Student: The target is a cyanobacterial anti-sigma factor antagonist: MFKVFQPNQFVTEVNAFEIREWVQDSISKGANHLLIDFQDVTFINSSGLGALAIALKMVRDAGCRLAICSLSAQARMTLEIAGMDRAFEIYACSDEFKRNTLEVQAQGV

The starting binder is a nanobody: QVQLQESGGGLVQAGGSLRLSCAASRSISDILAMNWYRQPPGMQRELVATIFINGYTDYADSVKGRFTISRDRARNTVYLQMNSLKPEDTGVYYCNAMPLRYSPSGDPDYWGQGTQVTVSS

Co-folded model of the target and the binder:
Amino acid sequence: MFKVFQPNQFVTEVNAFEIREWVQDSISKGANHLLIDFQDVTFINSSGLGALAIALKMVRDAGCRLAICSLSAQARMTLEIAGMDRAFEIYACSDEFKRNTLEVQAQGV
Amino acid sequence: QVQLQESGGGLVQAGGSLRLSCAASRSISDILAMNWYRQPPGMQRELVATIFINGYTDYADSVKGRFTISRDRARNTVYLQMNSLKPEDTGVYYCNAMPLRYSPSGDPDYWGQGTQVTVSS
């Protein structure tokens, strides 16, 4: 089961709680494939990276999968500078994530 | 492979302080998060504090304002400064390292052996 969260405009301390809440709610409802879609995100700062790192830890602790997609050049560079780009599965768009997820399920992974 | 060794536990009076250390056998630069967990007597292990690769920290509500996680990259060591200790802080404290890289097969975290903290009333 997929769940998708689409932050609006930016990922900073302002919406960090919403990301955590979405992750907790999704896991509690039995989601095992989570996606954060950055298509409307124009800015991410160090506090936003902190929120993503917490979300990633929560998801890994639950044995679930978290991916991100549709990164702007700014967002990708911000992840790379922090050394966090290798921590995430990164897709170009949500359709690519969905296709990959269906292939993984078909292989019994 | 990362081996973790905790130290600094012991007996302390309520209101006192302890500093726990977690020495890693090699560089912690390829670790997403270093964590402290605790297991109170007869209870499940619970997350206490986290420090992420980018320096961001997070704490359980029960320890906010009293505990501080920090690291020394040169020594490959993570610390937990515990102030204003309470009897409910009693338990075995475990260091944990979460690998940086995503792995579809689910690479396990690395765990230390634990150090006992006992807070007397």

How does it sit?

Tutor: All structures and outcomes here come from prediction rather than measurement. Numbering is sequential along each chain, not an antibody scheme, and residues are the binder's unless marked as the target's.

In CDR2, F52 and Y56 cover a target helix carrying G50, A53, I54 and K57, while D58 pairs with target R20. Framework residues Y37, L47 and T50 also meet target K57. CDR3 hydrogen-bonds to target R60, R86 and E89, and in CDR1, L32 rests against target L56.

Student: How does T to E at position 50 compare with this starting template?

Tutor: It falls short in predicted affinity. T50 packs against target K57; glutamate makes a salt bridge instead, but L47 loses its contact with that lysine. The bridge may not repay the cost of partly burying a charge.

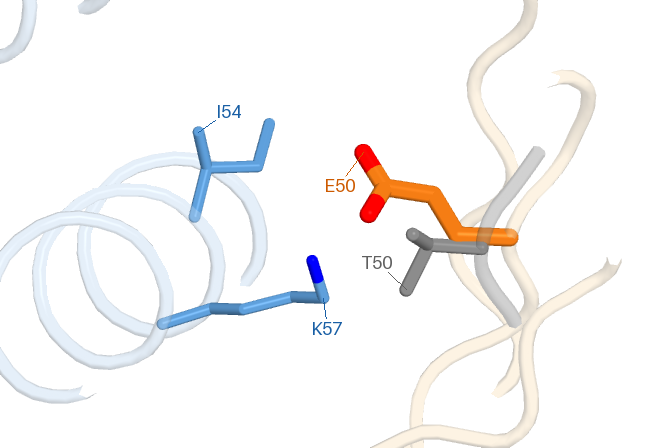
T to E at position 50 beside target I54 and K57, with the old side chain gray, the new orange and target residues blue. These views use one predicted model apiece and draw its polar contacts as dashes; the text goes by what most predictions agree on, which may be fewer bonds.

Student: Does N to E at position 35 compromise binding?

Tutor: Yes, predicted binding weakens. This CDR1 residue goes from grazing target K57 to forming a salt bridge with it, and N54 gains a hydrogen bond to the target S46 backbone. L47 again loses target K57, suggesting that acids here disturb useful packing around the lysine.

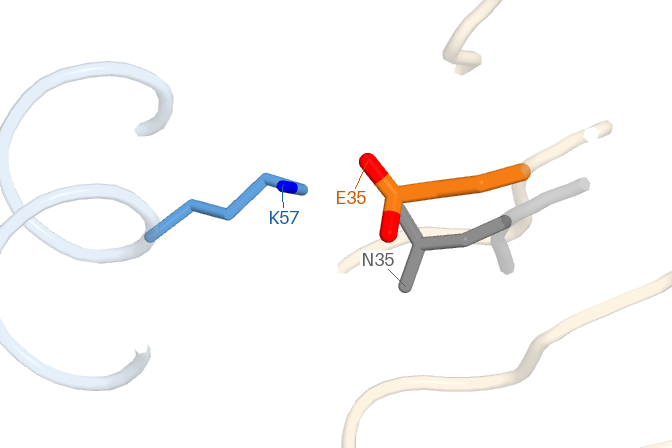
N to E at position 35 beside target K57.

Student: Would D to T at position 30, P to S at position 99 and Y to R at position 102 mature affinity?

Tutor: No, predicted affinity erodes sharply, and no reliable pose emerges. In the template, D30 pairs with target R86, the P99 backbone bonds to target R60, and Y102 holds target R86 and E89. Any of these could be disrupted.

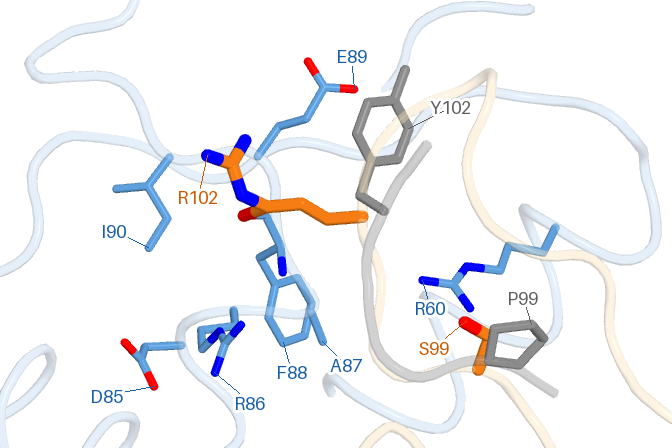
Y to R at position 102 and P to S at position 99, near target R60, R86 and E89.

Student: If I drop R to G at position 101, do I miss a better binder?

Tutor: No, modelled binding declines. Glycine removes a positive charge near target R86 and bonds through its backbone to target R60, but L100 loses its own bond there. Added flexibility in CDR3 may outweigh the relief from repulsion.

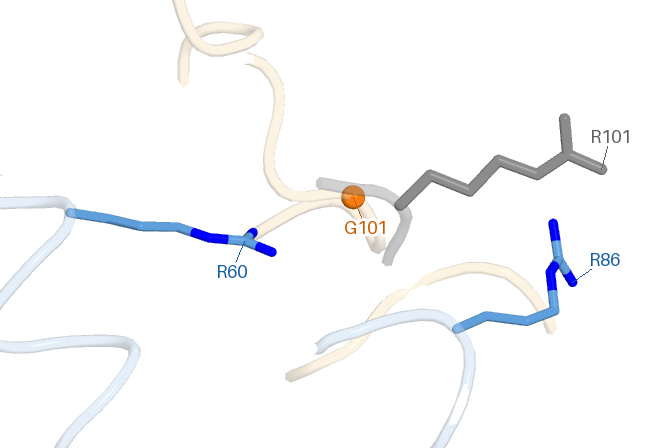
R to G at position 101 near target R60 and R86.

Student: How do D to T at position 30, F to L at position 52 and D to R at position 58 compare with the template?

Tutor: Together they fall far short in the prediction, with no trustworthy placement. The acids paired with target R86 and R20 both disappear, and R58 could repel the latter, though no single mutation can be blamed.

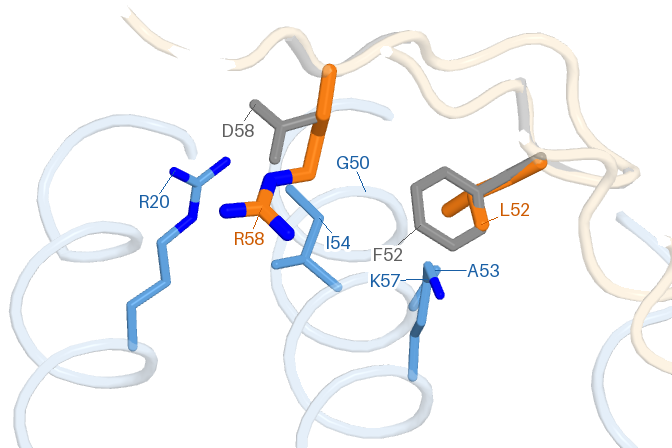
F to L at position 52 and D to R at position 58, laid onto the template's pose near target R20, I54 and K57.

Student: Do L to Q at position 32, F to Y at position 52 and R to W at position 101 compromise binding?

Tutor: Yes, severely by prediction, and the pose is uncertain. The template's L32 and F52 make nonpolar contacts with the target helix. Added polarity there could hurt, as could the bulky tryptophan in CDR3.

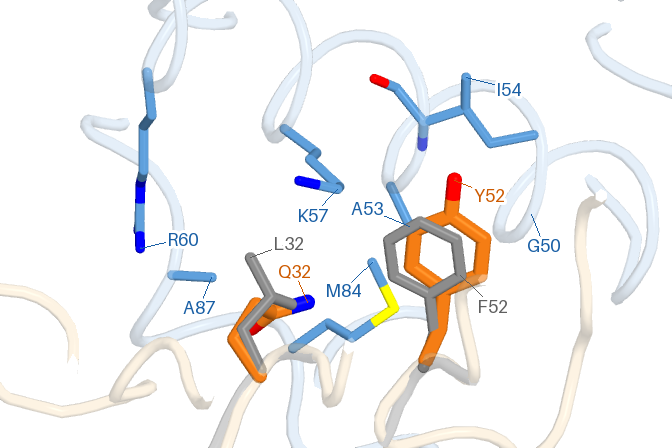
F to Y at position 52 and L to Q at position 32, laid onto the template's pose near target A53, I54 and K57.

Student: Would F to V at position 52 mature affinity?

Tutor: Yes, predicted affinity improves, and this becomes the template. Phenylalanine touches target A53, I54 and K57, whereas valine keeps only the alanine. L32 shifts from target L56 to target M84 and A87, and Y37 gains packing against target K57, although L100 loses contacts. The smaller side chain may let the binder settle differently.

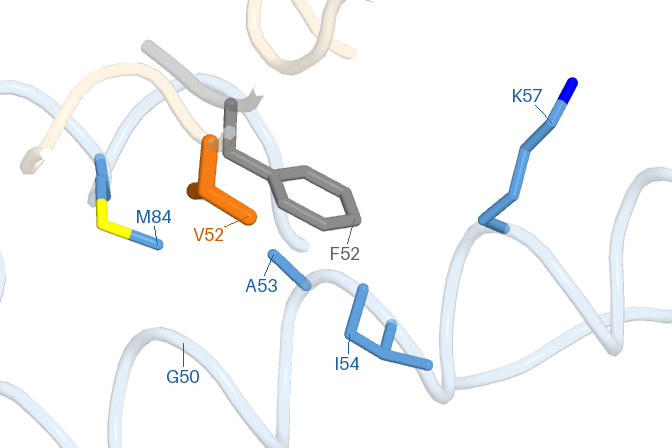
F to V at position 52 near target A53, I54, K57 and M84.

Student: Would skipping R to E at position 101 mean missing a better binder?

Tutor: No, it is expected to bind about the same, so the template stays. Either side chain only brushes target R86, which may be why reversing the charge matters little. Elsewhere, K64 comes near the similarly charged target R20.

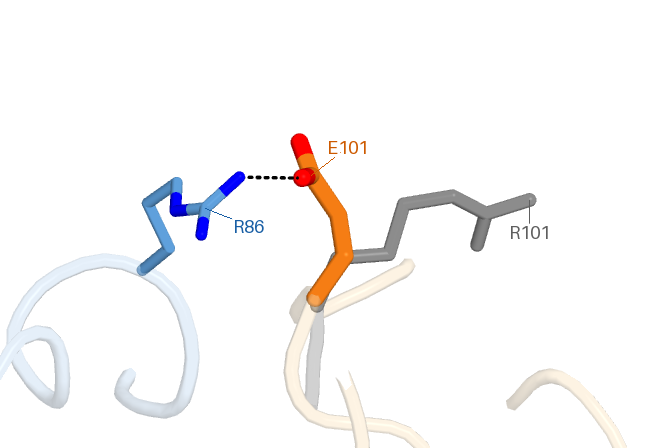
R to E at position 101 beside target R86.

Student: How does a round combining Y to S at position 56, P to G at position 99 and Y to A at position 102 compare?

Tutor: It falls short of the template in predicted affinity. Serine gives up packing on target S47, G50 and I54. Alanine loses the backbone bond with target R86 and packing on target E89. G99 gains a backbone bond to target R60, apparently too little to offset those losses.

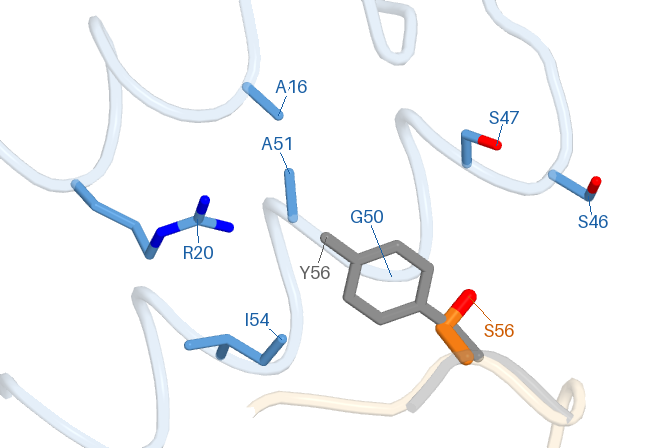
Y to S at position 56 near target S47, G50 and I54.

Student: Do I to F at position 31 and R to Q at position 101 compromise binding?

Tutor: No, they are a predicted improvement, and both join the template. Position 31 in CDR1 has no stable target contact before or after, and position 101 still only grazes target R86. The contacts do not explain the gain.

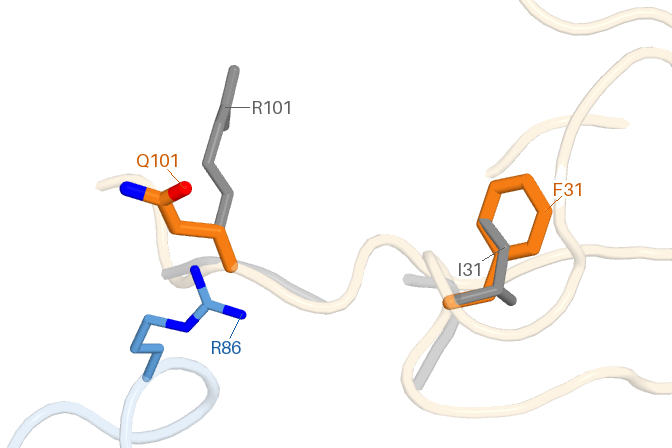
R to Q at position 101 and I to F at position 31, with target R86.

Student: Would N to F at position 54 count as affinity-maturing?

Tutor: No, computed affinity drops steeply. N54 touches target M84 and hydrogen-bonds to the target S46 backbone. Phenylalanine lies against target S46, L49 and M84 without that bond, while L32 loses target A53 and I53 loses target M84. The ring may crowd its neighbours away.

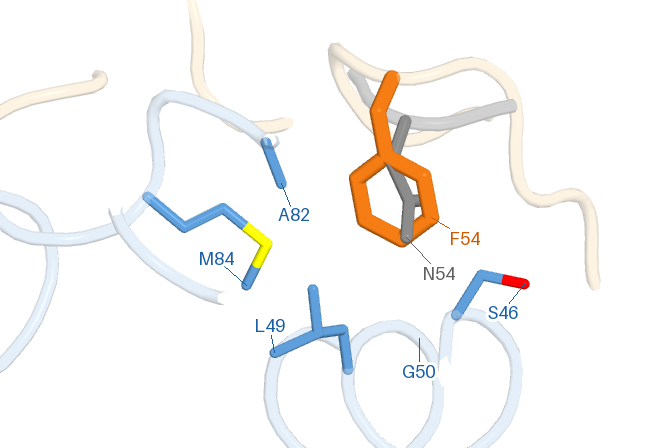
N to F at position 54 near target S46, L49 and M84.

Student: Suppose N to F at position 54 comes with Q to E at position 101. Would dropping that pair forfeit a better binder?

Tutor: No, predicted binding declines. The ring costs the same neighbouring contacts, while E101 forms a salt bridge with target R86. The decline is milder than with phenylalanine alone, so glutamate may partly compensate here.

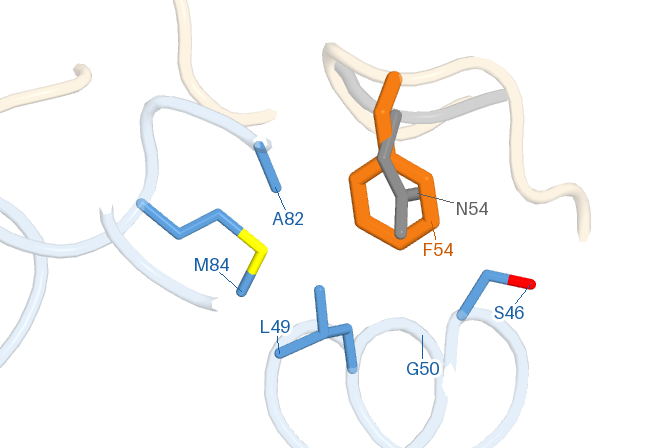
N to F at position 54 near target S46, L49, A82 and M84.

Student: How does Q to E at position 101 alone compare?

Tutor: It closely matches the template in predicted affinity and is not kept. A glancing contact with target R86 becomes packing and a salt bridge, but water may compete well for those charges.

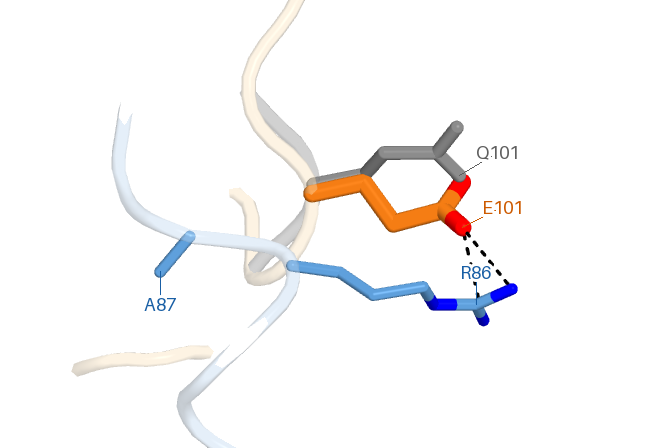
Q to E at position 101 near target R86 and A87.

Student: Does L to N at position 32 compromise binding?

Tutor: Yes, the predicted loss is large. Leucine nestles against target A53, M84 and A87. Asparagine keeps only target A87, which Y102 now loses. A shorter, polar side chain probably suits this nonpolar patch poorly.

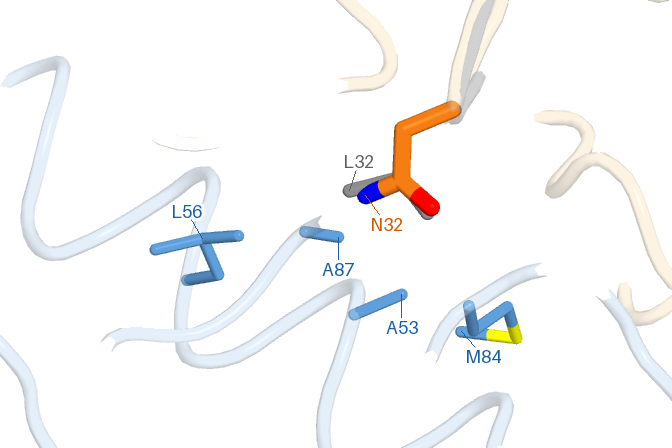
L to N at position 32 near target A53, L56, M84 and A87.

Student: Would V to F at position 52, N to V at position 54 and Y to N at position 56 mature affinity?

Tutor: Yes, modelled affinity rises, and all three enter the template. F52 trades target M84 for target I54 and K57. V54 leaves target S46 and M84 for the nonpolar target L49. N56 covers less than tyrosine but hydrogen-bonds to the target G50 backbone, which glycine leaves accessible. L32 returns to target L56, and A33 and T50 pack against target K57 as Y37 loses its bond there. Since valine wins earlier at position 52, the preferred size there may depend on its neighbours, but this round isolates no mutation.

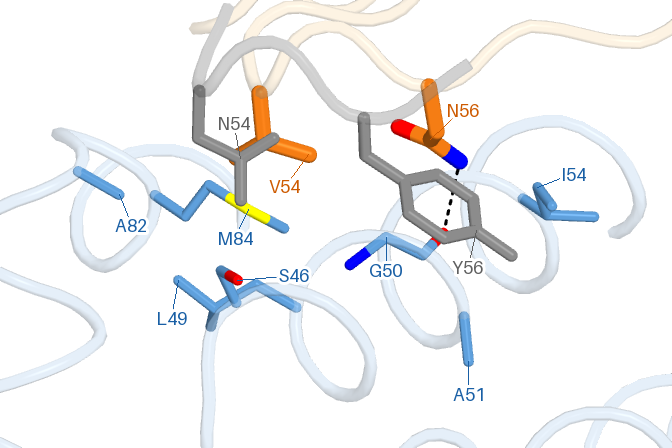
N to V at position 54 and Y to N at position 56, near target L49, G50 and M84.

Student: On this template, would omitting Q to E at position 101 mean missing a better binder?

Tutor: No, expected binding is about the same, and glutamine stays. It only skims target R60 and R86, and glutamate's salt bridge to the latter again brings no clear benefit.

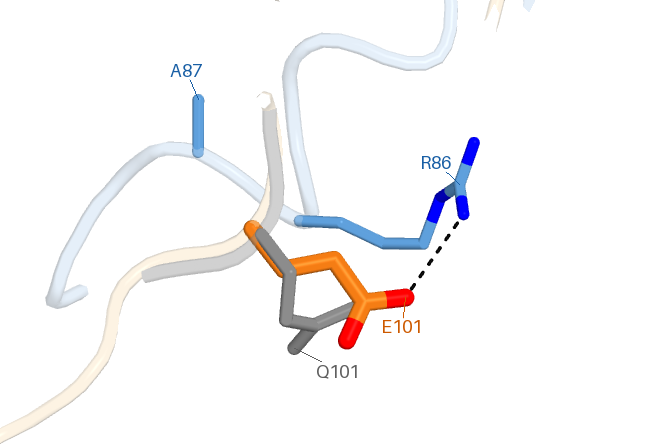
Q to E at position 101 beside target R86 and A87.

Student: How do V to N at position 54, P to W at position 99 and Q to Y at position 101 compare?

Tutor: They fall far short in predicted affinity, without a dependable pose. V54's packing on target L49 is at risk, and replacing rigid proline with tryptophan may distort the backbone that meets target R60. The cause remains uncertain.

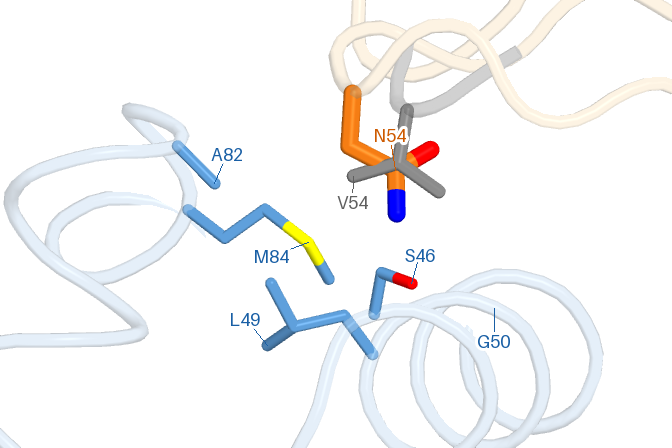
V to N at position 54 near target S46, L49 and M84.

Student: Do Q to Y at position 101 and Y to E at position 102 compromise binding?

Tutor: Yes, predicted binding suffers. Y101 gains packing on target R86, but E102 merely brushes target R60, losing tyrosine's hydrogen bonds and its packing along target A87, F88 and E89. That acidic target residue may repel glutamate. A33 also loses target K57.

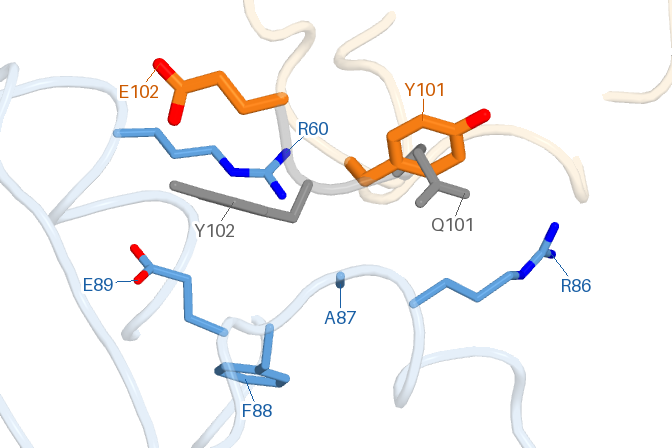
Y to E at position 102 and Q to Y at position 101, near target R60, R86 and E89.

Student: Which design comes out best overall?

Tutor: The current template, predicted to bind far better than the start. It carries I to F at position 31, N to V at position 54, Y to N at position 56 and R to Q at position 101, with F52 restored: QVQLQESGGGLVQAGGSLRLSCAASRSISDFLAMNWYRQPPGMQRELVATIFIVGNTDYADSVKGRFTISRDRARNTVYLQMNSLKPEDTGVYYCNAMPLQYSPSGDPDYWGQGTQVTVSS

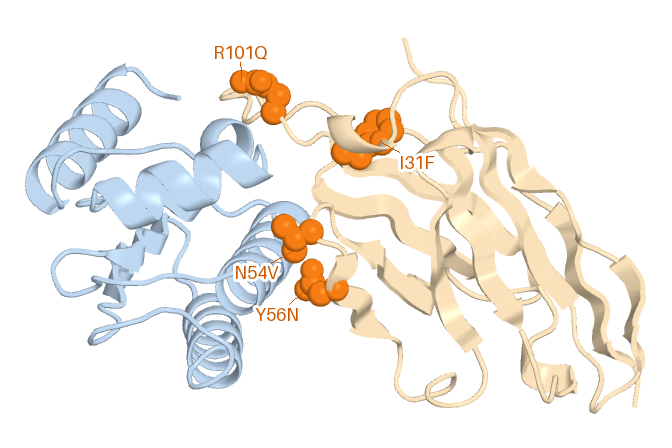
The final complex, with the target pale blue, the binder pale orange and side chains differing from the start as orange spheres.

Student: What does this target want from a binder?

Tutor: The predictions favor nonpolar packing along the target helix from L49 to K57: leucine at position 32, phenylalanine or valine at 52 depending on context, and a compact residue at 54, with V54 and the hydrogen-bonding N56 succeeding as part of a set. They favor keeping D58 opposite target R20, the backbone of P99 and L100 against target R60, and tyrosine at 102 along target R86 to E89, though that evidence comes from contacts and combined mutations.

They disfavor a polar residue at 32, a bulky ring at 54, glycine at 101, and acids at 35 or 50 facing target K57. No added salt bridge improves predicted binding over its template, so preserving close packing appears to matter more than pairing every charge.